Q: An aspartate in a loop of this OsmC family protein meets an arginine, a tyrosine and a tryptophan of an antibody Fv. How are variants of that Fv judged? Here are the sequences, numbered sequentially along each chain.

Target: MEEWTFYVTGKSLSDTKLLAKVRDFEVLVDEPAEIGGTDGGPNPVEYLLVALAGCLNVTIRGIAGERGISVESLGLAITGKLNPAKFQGISEEGRAGFTEVTVSVYLKTDAPKEKIEELLKEVEERCPVTDNLKNETPIRIVLKE

Starting Fv: VH: QVQLQESGPGLVKPSETLSLTCTVSGFEVEDYANHWVRQAPGKGLEWLGVIYGEDKTYYNTPFTSRLTISVDTSKNQFSLKLSSVTAADTAVYYCARIWLYSFEHWGQGTLVTVSS VL: EIVLTQSPDFQSVTPKEKVTITCRASQSLDYYLHWYQQKPDQSPKLLIKHANKLQSGIPSRFSGSGSGTDFTLTINSLEAEDAATYYCQQFLGKQATFGQGTKLEIK

Predicted starting complex, target first:
Amino acid sequence: MEEWTFYVTGKSLSDTKLLAKVRDFEVLVDEPAEIGGTDGGPNPVEYLLVALAGCLNVTIRGIAGERGISVESLGLAITGKLNPAKFQGISEEGRAGFTEVTVSVYLKTDAPKEKIEELLKEVEERCPVTDNLKNETPIRIVLKE
Amino acid sequence: QVQLQESGPGLVKPSETLSLTCTVSGFEVEDYANHWVRQAPGKGLEWLGVIYGEDKTYYNTPFTSRLTISVDTSKNQFSLKLSSVTAADTAVYYCARIWLYSFEHWGQGTLVTVSS
Amino acid sequence: EIVLTQSPDFQSVTPKEKVTITCRASQSLDYYLHWYQQKPDQSPKLLIKHANKLQSGIPSRFSGSGSGTDFTLTINSLEAEDAATYYCQQFLGKQATFGQGTKLEIK
Repeated sequence: MEEWTFYVTGKSLSDTKLLAKVRDFEVLVDEPAEIGGTDGGPNPVEYLLVALAGCLNVTIRGIAGERGISVESLGLAITGKLNPAKFQGISEEGRAGFTEVTVSVYLKTDAPKEKIEELLKEVEERCPVTDNLKNETPIRIVLKE
Repeated sequence: QVQLQESGPGLVKPSETLSLTCTVSGFEVEDYANHWVRQAPGKGLEWLGVIYGEDKTYYNTPFTSRLTISVDTSKNQFSLKLSSVTAADTAVYYCARIWLYSFEHWGQGTLVTVSS
Repeated sequence: EIVLTQSPDFQSVTPKEKVTITCRASQSLDYYLHWYQQKPDQSPKLLIKHANKLQSGIPSRFSGSGSGTDFTLTINSLEAEDAATYYCQQFLGKQATFGQGTKLEIK
């Protein structure tokens, strides 16, 4: 089976603003005004949670279809907790990233609770973004000349 | 290099509108959060308000009815207008730019005197 | 509104002395308290960010400590050039506020 390659470029517009391009789409990443940004788009960690929500939506609906489970409506609420101290240079200890991510799923369906619980367990196993958050992914940062 | 510079009239009559401009260089004014801070003679620093993007603002509560902050992207400037001034508005006015909750860049300041 | 109260308002000091200035916040700031130095006829200069992070180019005799509601700026072995007014500042929520200032003068 062949791997698929995904491609993103970004152009820095300021200390907080990045214009990312993905296929024919443009995505603005920014920060709140309190840290010097212009509140022109979600910040980087918020985009990570958006990616998780998007991936869960596709995976829930796909596996529900495989199992014959109807999805009358689907809502997602996600919270992430992190301590900004390492990012801000206040401390060298601890993790820079999320220490806890909680997903609340609001699914309207006629399926029994037991089948929904089985669905969500398989979703957690097959969702690529969930997998990236739960497991280490090798990252190689290379300076280009 | 990041620079901010205040300009405007040094004398304003009571009940008129105080108008100042901050010219910025080394960055685009609409890409950062830009602030006005003032200091009455012999007194402490008083935060007035912020503008970010082209038109998003927050003003210090006592000034919400009198203060307008705006941006001119073509001149790379942001401006302050304070209406209905009194002698209590006599101060040195600073423009400043914030990073991570603190003001890292300041203009030199300009004194505005409110007097008949 | 978060109120910052500094102490003392004024202090006359001798070179080489240790000077301590305090800032008390009306509610917890965690570590988000910043210190500025303002010399006569100059704009304020950021000394310390996030309670204890000394900024580049600031002499090591300056240090900050504290968290929550109580913060301290310390000048070890004061030099004549340190005569200035010092301000604490916060910007949590929607509005920035400054302490009322502490003026240091050389005897």

A: Structures and outcomes alike are computed predictions, with no laboratory measurement behind them. Each variant is compared with the reference, meaning the best design so far.

Q: Would proline in place of VH Gly53, threonine in place of VH Ile98 and tyrosine in place of VL Phe91 together mature affinity?

A: No, they erode predicted affinity. In the reference, VH Gly53 grazes target Thr38, VH Ile98 lies at the edge of target residues Ala33 to Gly36, and VL Phe91 rests against target Glu34. The variant cannot be placed reliably, and no single substitution can be blamed.

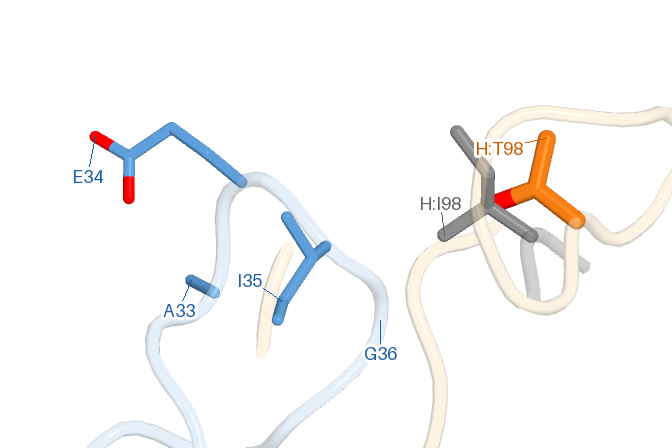
Threonine in place of VH Ile98 near target Ala33 to Gly36, with the old side chain gray, the new one orange and the target's residues blue. Throughout, dashed lines are the polar contacts of just the one model drawn; the description keeps to bonds found in a majority of the models.

Q: With arginine in place of VL Phe91, which way does binding move?

A: It is predicted to stay about level, so the reference stands. Arginine still lies against target Glu34 and adds a hydrogen bond to the backbone of target Ala33, but VH Tyr101 loses its backbone bond to target Glu34. Gain and loss may cancel.

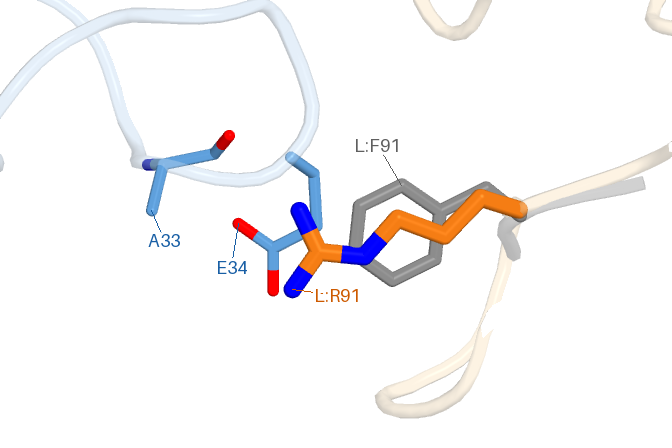
Arginine in place of VL Phe91, beside target Ala33 and Glu34.

Q: Does the variant with valine in place of VH Ile98 retain less affinity than the reference?

A: No, it is predicted to hold more, and it becomes the reference. Either residue at this CDR-H3 position only brushes target Ala33 to Gly36, so the contacts do not explain the gain.

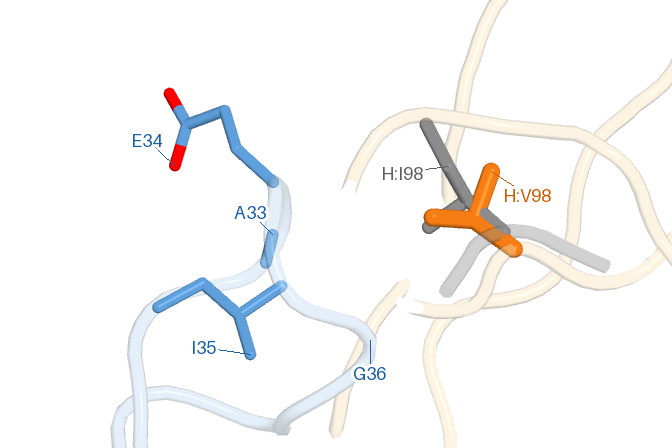
Valine in place of VH Ile98, near target Ala33 to Gly36.

Q: Does leucine in place of VH Ala33 reduce binding?

A: Yes, predicted binding falls sharply. This CDR-H1 alanine nestles against target Ala33 and Gly36, with a hydrogen bond between its backbone and that glycine's. The variant has no dependable pose, but backbones this close probably leave too little room for leucine.

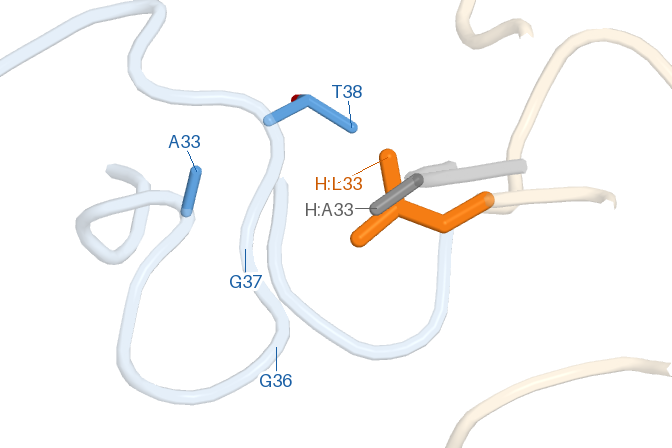
Leucine in place of VH Ala33, with target Ala33, Gly36, Gly37 and Thr38.

Q: Is binding enhanced by valine in place of VH Tyr101?

A: No, it is greatly diminished in the prediction. The CDR-H3 tyrosine lies across target Glu34 and Ile35 and bonds backbone to backbone with the glutamate. How the variant sits is uncertain, though a short, branched valine plausibly cannot cover the same surface as the ring.

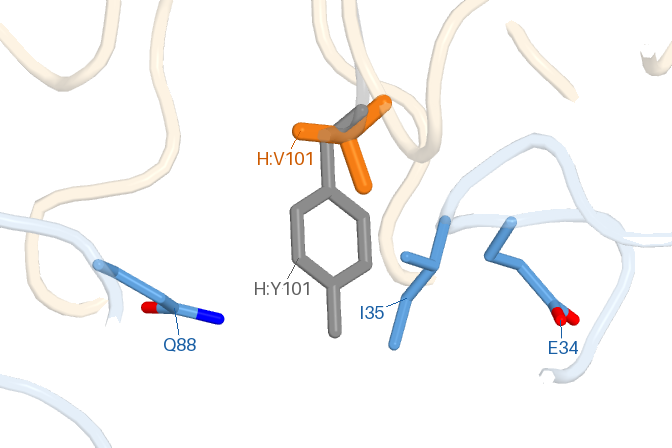
Valine in place of VH Tyr101, laid onto the reference pose near target Glu34, Ile35 and Gln88.

Q: Would tyrosine in place of VH Arg97, with glutamate in place of VL Phe91, compromise the hold on the target?

A: Yes, the modelled hold weakens severely, and no trustworthy pose emerges. Tyrosine cannot reproduce the arginine's salt bridge to target Asp15, while glutamate would bring a negative charge beside target Glu34, where phenylalanine rests. Either or both could be responsible.

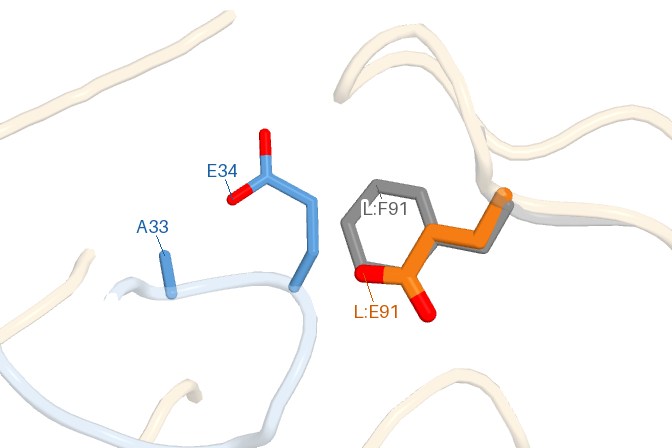
Glutamate in place of VL Phe91, laid onto the reference pose beside target Ala33 and Glu34.

Q: Would tyrosine in place of VL Phe91, on its own, count as affinity-maturing?

A: Yes, it matures predicted affinity and joins VH Val98 in the reference. Both rings lean on target Glu34 from CDR-L3, and no new contact accounts for the benefit. The earlier loss involving this tyrosine therefore probably arises from its companion substitutions or from the combination.

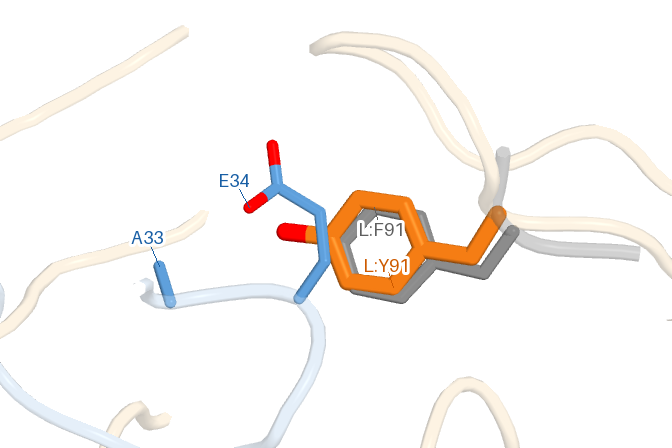
Tyrosine in place of VL Phe91, beside target Ala33 and Glu34.

Q: Which direction does binding take with methionine in place of VH Glu30, isoleucine in place of VH Asp31 and glutamate in place of VL Lys53?

A: Steeply downward, by prediction. In the reference, VH Glu30 skims target Lys17 and Thr38. VH Asp31 forms a salt bridge with that lysine and bonds through its backbone to target Ser14, while VL Lys53 bonds to the backbone of target Gly89. Removing polar partners may explain the drop, but the variant's placement is unresolved and the effects cannot be separated.

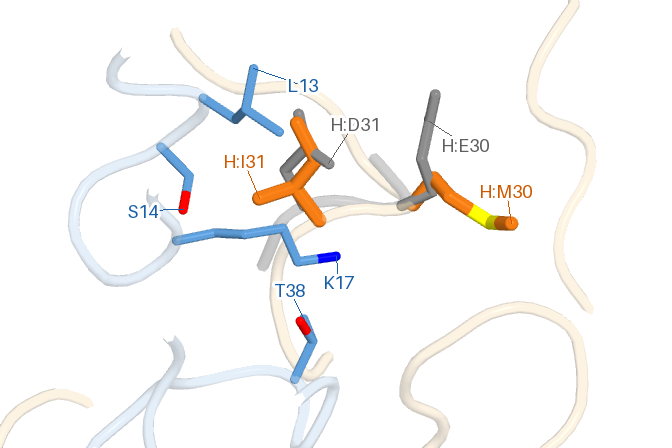
Isoleucine in place of VH Asp31 and methionine in place of VH Glu30, with target Leu13, Ser14, Lys17 and Thr38.

Q: Is less affinity retained with histidine in place of VH Tyr32, arginine in place of VH Lys56 and phenylalanine in place of VL Tyr91?

A: Yes, far less is expected, and the variant's contacts are uncertain. VH Tyr32 normally covers target Ser14 and Asp15, hydrogen bonding to the aspartate's backbone and side chain, which the shorter histidine may not manage. VH Lys56 bonds to the target backbone at Thr38 and Asp39. Phenylalanine undoes a favorable change beside target Glu34, but each substitution's share is unknown.

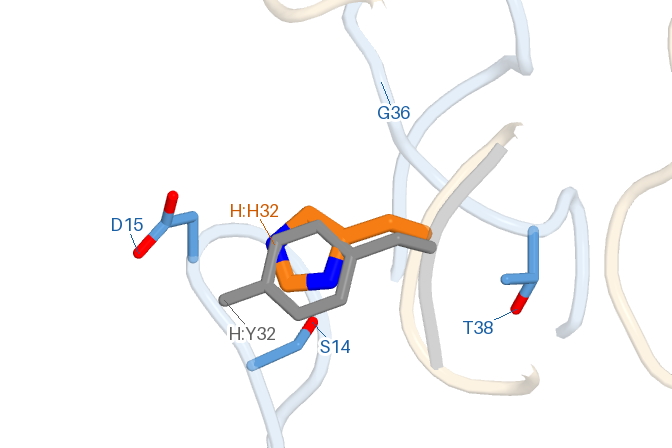
Histidine in place of VH Tyr32, laid onto the reference pose near target Ser14, Asp15, Gly36 and Thr38.

Q: Does aspartate in place of VH Trp99 reduce binding?

A: Yes, it reduces computed binding. The tryptophan spans target Asp15, Thr16 and Ile35. Aspartate gives up that packing and sets a negative charge close to target Asp15, so lost surface and repulsion probably both contribute.

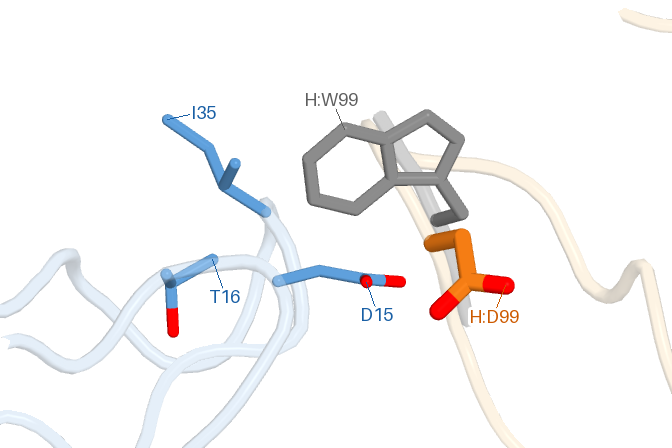
Aspartate in place of VH Trp99, with target Asp15, Thr16 and Ile35.

Q: Is binding enhanced by glutamine in place of VH Glu30 together with serine in place of VH Tyr101?

A: No, it is predicted to diminish. Glutamine, like glutamate, makes only glancing contact with target Lys17 and Thr38. Serine keeps the backbone bond to target Glu34 but loses the packing against it and target Ile35, and VH Asp31 loses its bond to target Ser14. The missing ring is a plausible cause, given the valine result, although this pair does not isolate it.

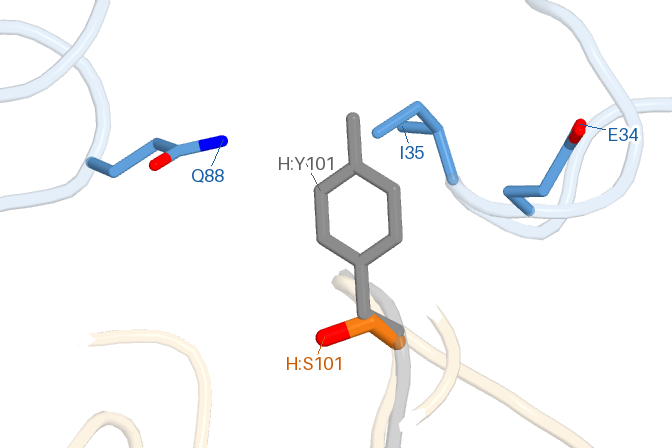
Serine in place of VH Tyr101, near target Glu34, Ile35 and Gln88.

Q: Would asparagine in place of VH Asp31, with tyrosine in place of VL His50, likely compromise the hold?

A: Unlikely; the hold is expected to tighten, and both enter the reference. Asparagine trades the salt bridge with target Lys17 for a hydrogen bond, keeps the bond to target Ser14 and adds one to the backbone of target Leu13. Unlike a carboxylate, its amide can donate hydrogen bonds as well as accept them. In CDR-L2, tyrosine extends the histidine's contact with target Ile90 to Gln88, and VL Tyr31 and Lys53 now also engage that glutamine.

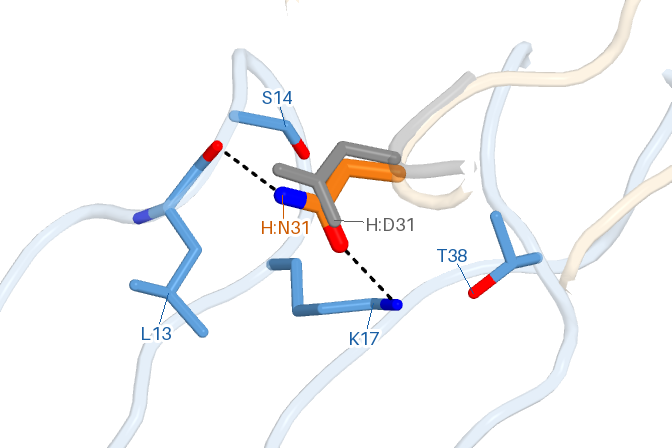
Asparagine in place of VH Asp31, with target Leu13, Ser14, Lys17 and Thr38.

Q: Would putting histidine back in place of VL Tyr50 mature affinity?

A: No, predicted affinity stays about flat, and the reference keeps tyrosine. Histidine still meets target Ile90, while the newly gained contacts with target Gln88 disappear at little apparent cost. This points to VH Asn31 as the main source of the preceding gain.

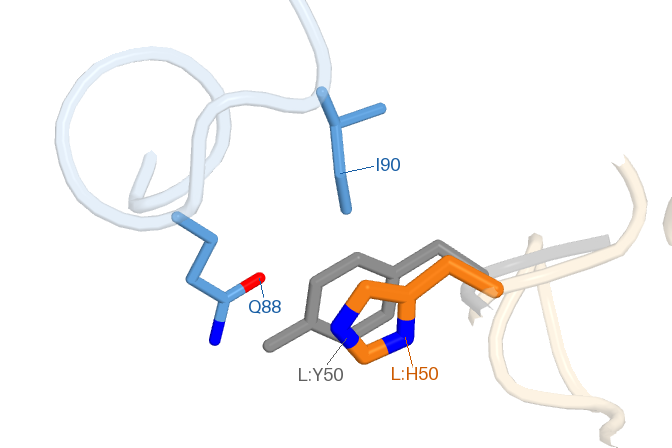
Histidine in place of VL Tyr50, beside target Gln88 and Ile90.

Q: Which way does binding go with valine in place of VH Ala33?

A: Downward: modelled binding deteriorates greatly. Valine touches target Gly37 as well as Ala33 and Gly36, but the backbone bond to target Gly36 is gone. VH Asn31 also loses its bond to target Ser14, VH Arg97 its salt bridge to target Asp15, and VH Trp99 its contact with target Ile35. The extra bulk seems to push neighboring contacts apart, which fits the leucine result.

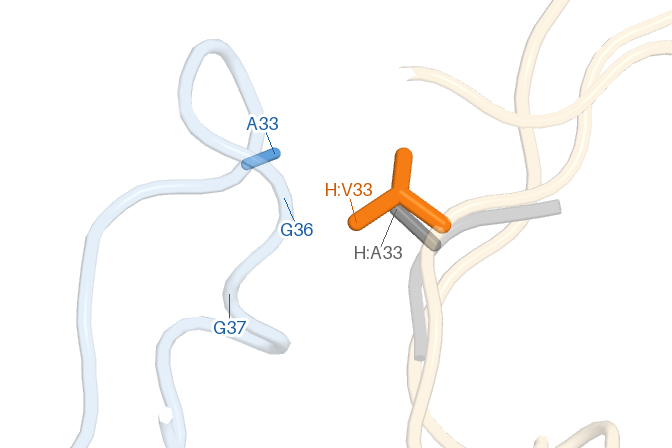
Valine in place of VH Ala33, with target Ala33, Gly36 and Gly37.

Q: Does a variant with methionine in place of both VH Tyr52 and VH Leu100, and asparagine in place of VL Gly93, retain less affinity?

A: No, it is predicted to hold more, and all are kept. VH Met52 preserves the tyrosine's packing against target Ala33 and Thr38 but leaves target Asp39, which now forms a salt bridge with VH Lys56. VH Met100 keeps the leucine's backbone bond to target Ile35 and adds packing against that residue and target Phe87, a hydrophobic patch suited to a flexible, nonpolar chain. VL Asn93 grazes target Glu34, whereas glycine has no steady contact.

Nearby, VL Tyr91 gains contact with target Ala33, and the backbone of VL Lys94 bonds to target Glu34. In exchange, VH Ala33 and Trp99 lose packing against target Gly36 and Ile35 respectively, and VH Lys56 loses its bond to target Thr38. The credit belongs to the combination.

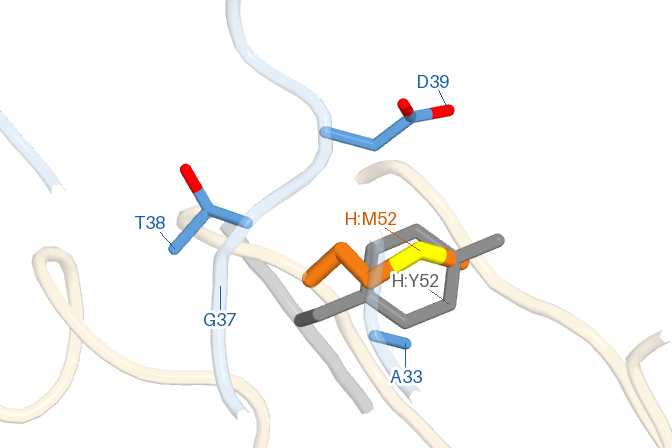
Methionine in place of VH Tyr52, with target Ala33, Gly37, Thr38 and Asp39.

Q: Which design ranks best overall?

A: That last variant, which is predicted to bind far better than the start. It carries VH Asn31, Met52, Val98 and Met100, with VL Tyr50, Tyr91 and Asn93.

Final Fv: VH: QVQLQESGPGLVKPSETLSLTCTVSGFEVENYANHWVRQAPGKGLEWLGVIMGEDKTYYNTPFTSRLTISVDTSKNQFSLKLSSVTAADTAVYYCARVWMYSFEHWGQGTLVTVSS VL: EIVLTQSPDFQSVTPKEKVTITCRASQSLDYYLHWYQQKPDQSPKLLIKYANKLQSGIPSRFSGSGSGTDFTLTINSLEAEDAATYYCQQYLNKQATFGQGTKLEIK

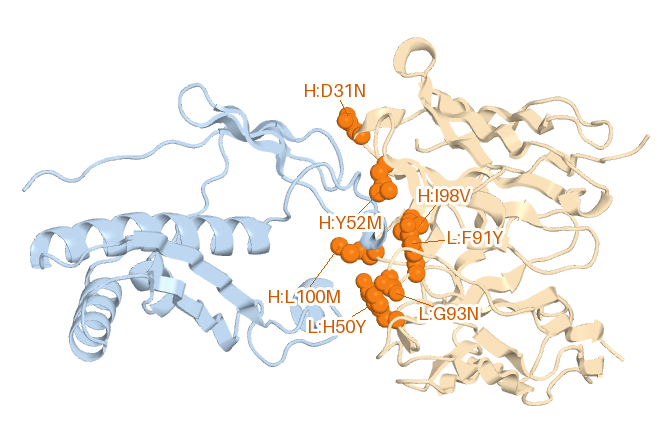
The whole final complex, with the target pale blue, the binder pale orange and side chains that differ from the start as orange spheres.

Q: What does this target want from a binder?

A: The predictions favor surrounding target Asp15 with a positive charge at VH 97, a hydrogen-bonding tyrosine at VH 32 and a broad aromatic at VH 99, with an amide at VH 31 for the adjoining loop residues. Along target Glu34 and Ile35, they favor backbone pairing with VH 100 and 101, and tyrosines at VH 101 and VL 91. Valine is preferred to isoleucine at VH 98, while methionines at VH 52 and 100 are supported only as a set with VL Asn93. VL tyrosines cover target Gln88 and Ile90, though histidine serves about as well at VL 50.

They disfavor enlarging VH Ala33, replacing the ring at VH 99 or 101 with a short side chain, and bringing a negative charge close to target Asp15.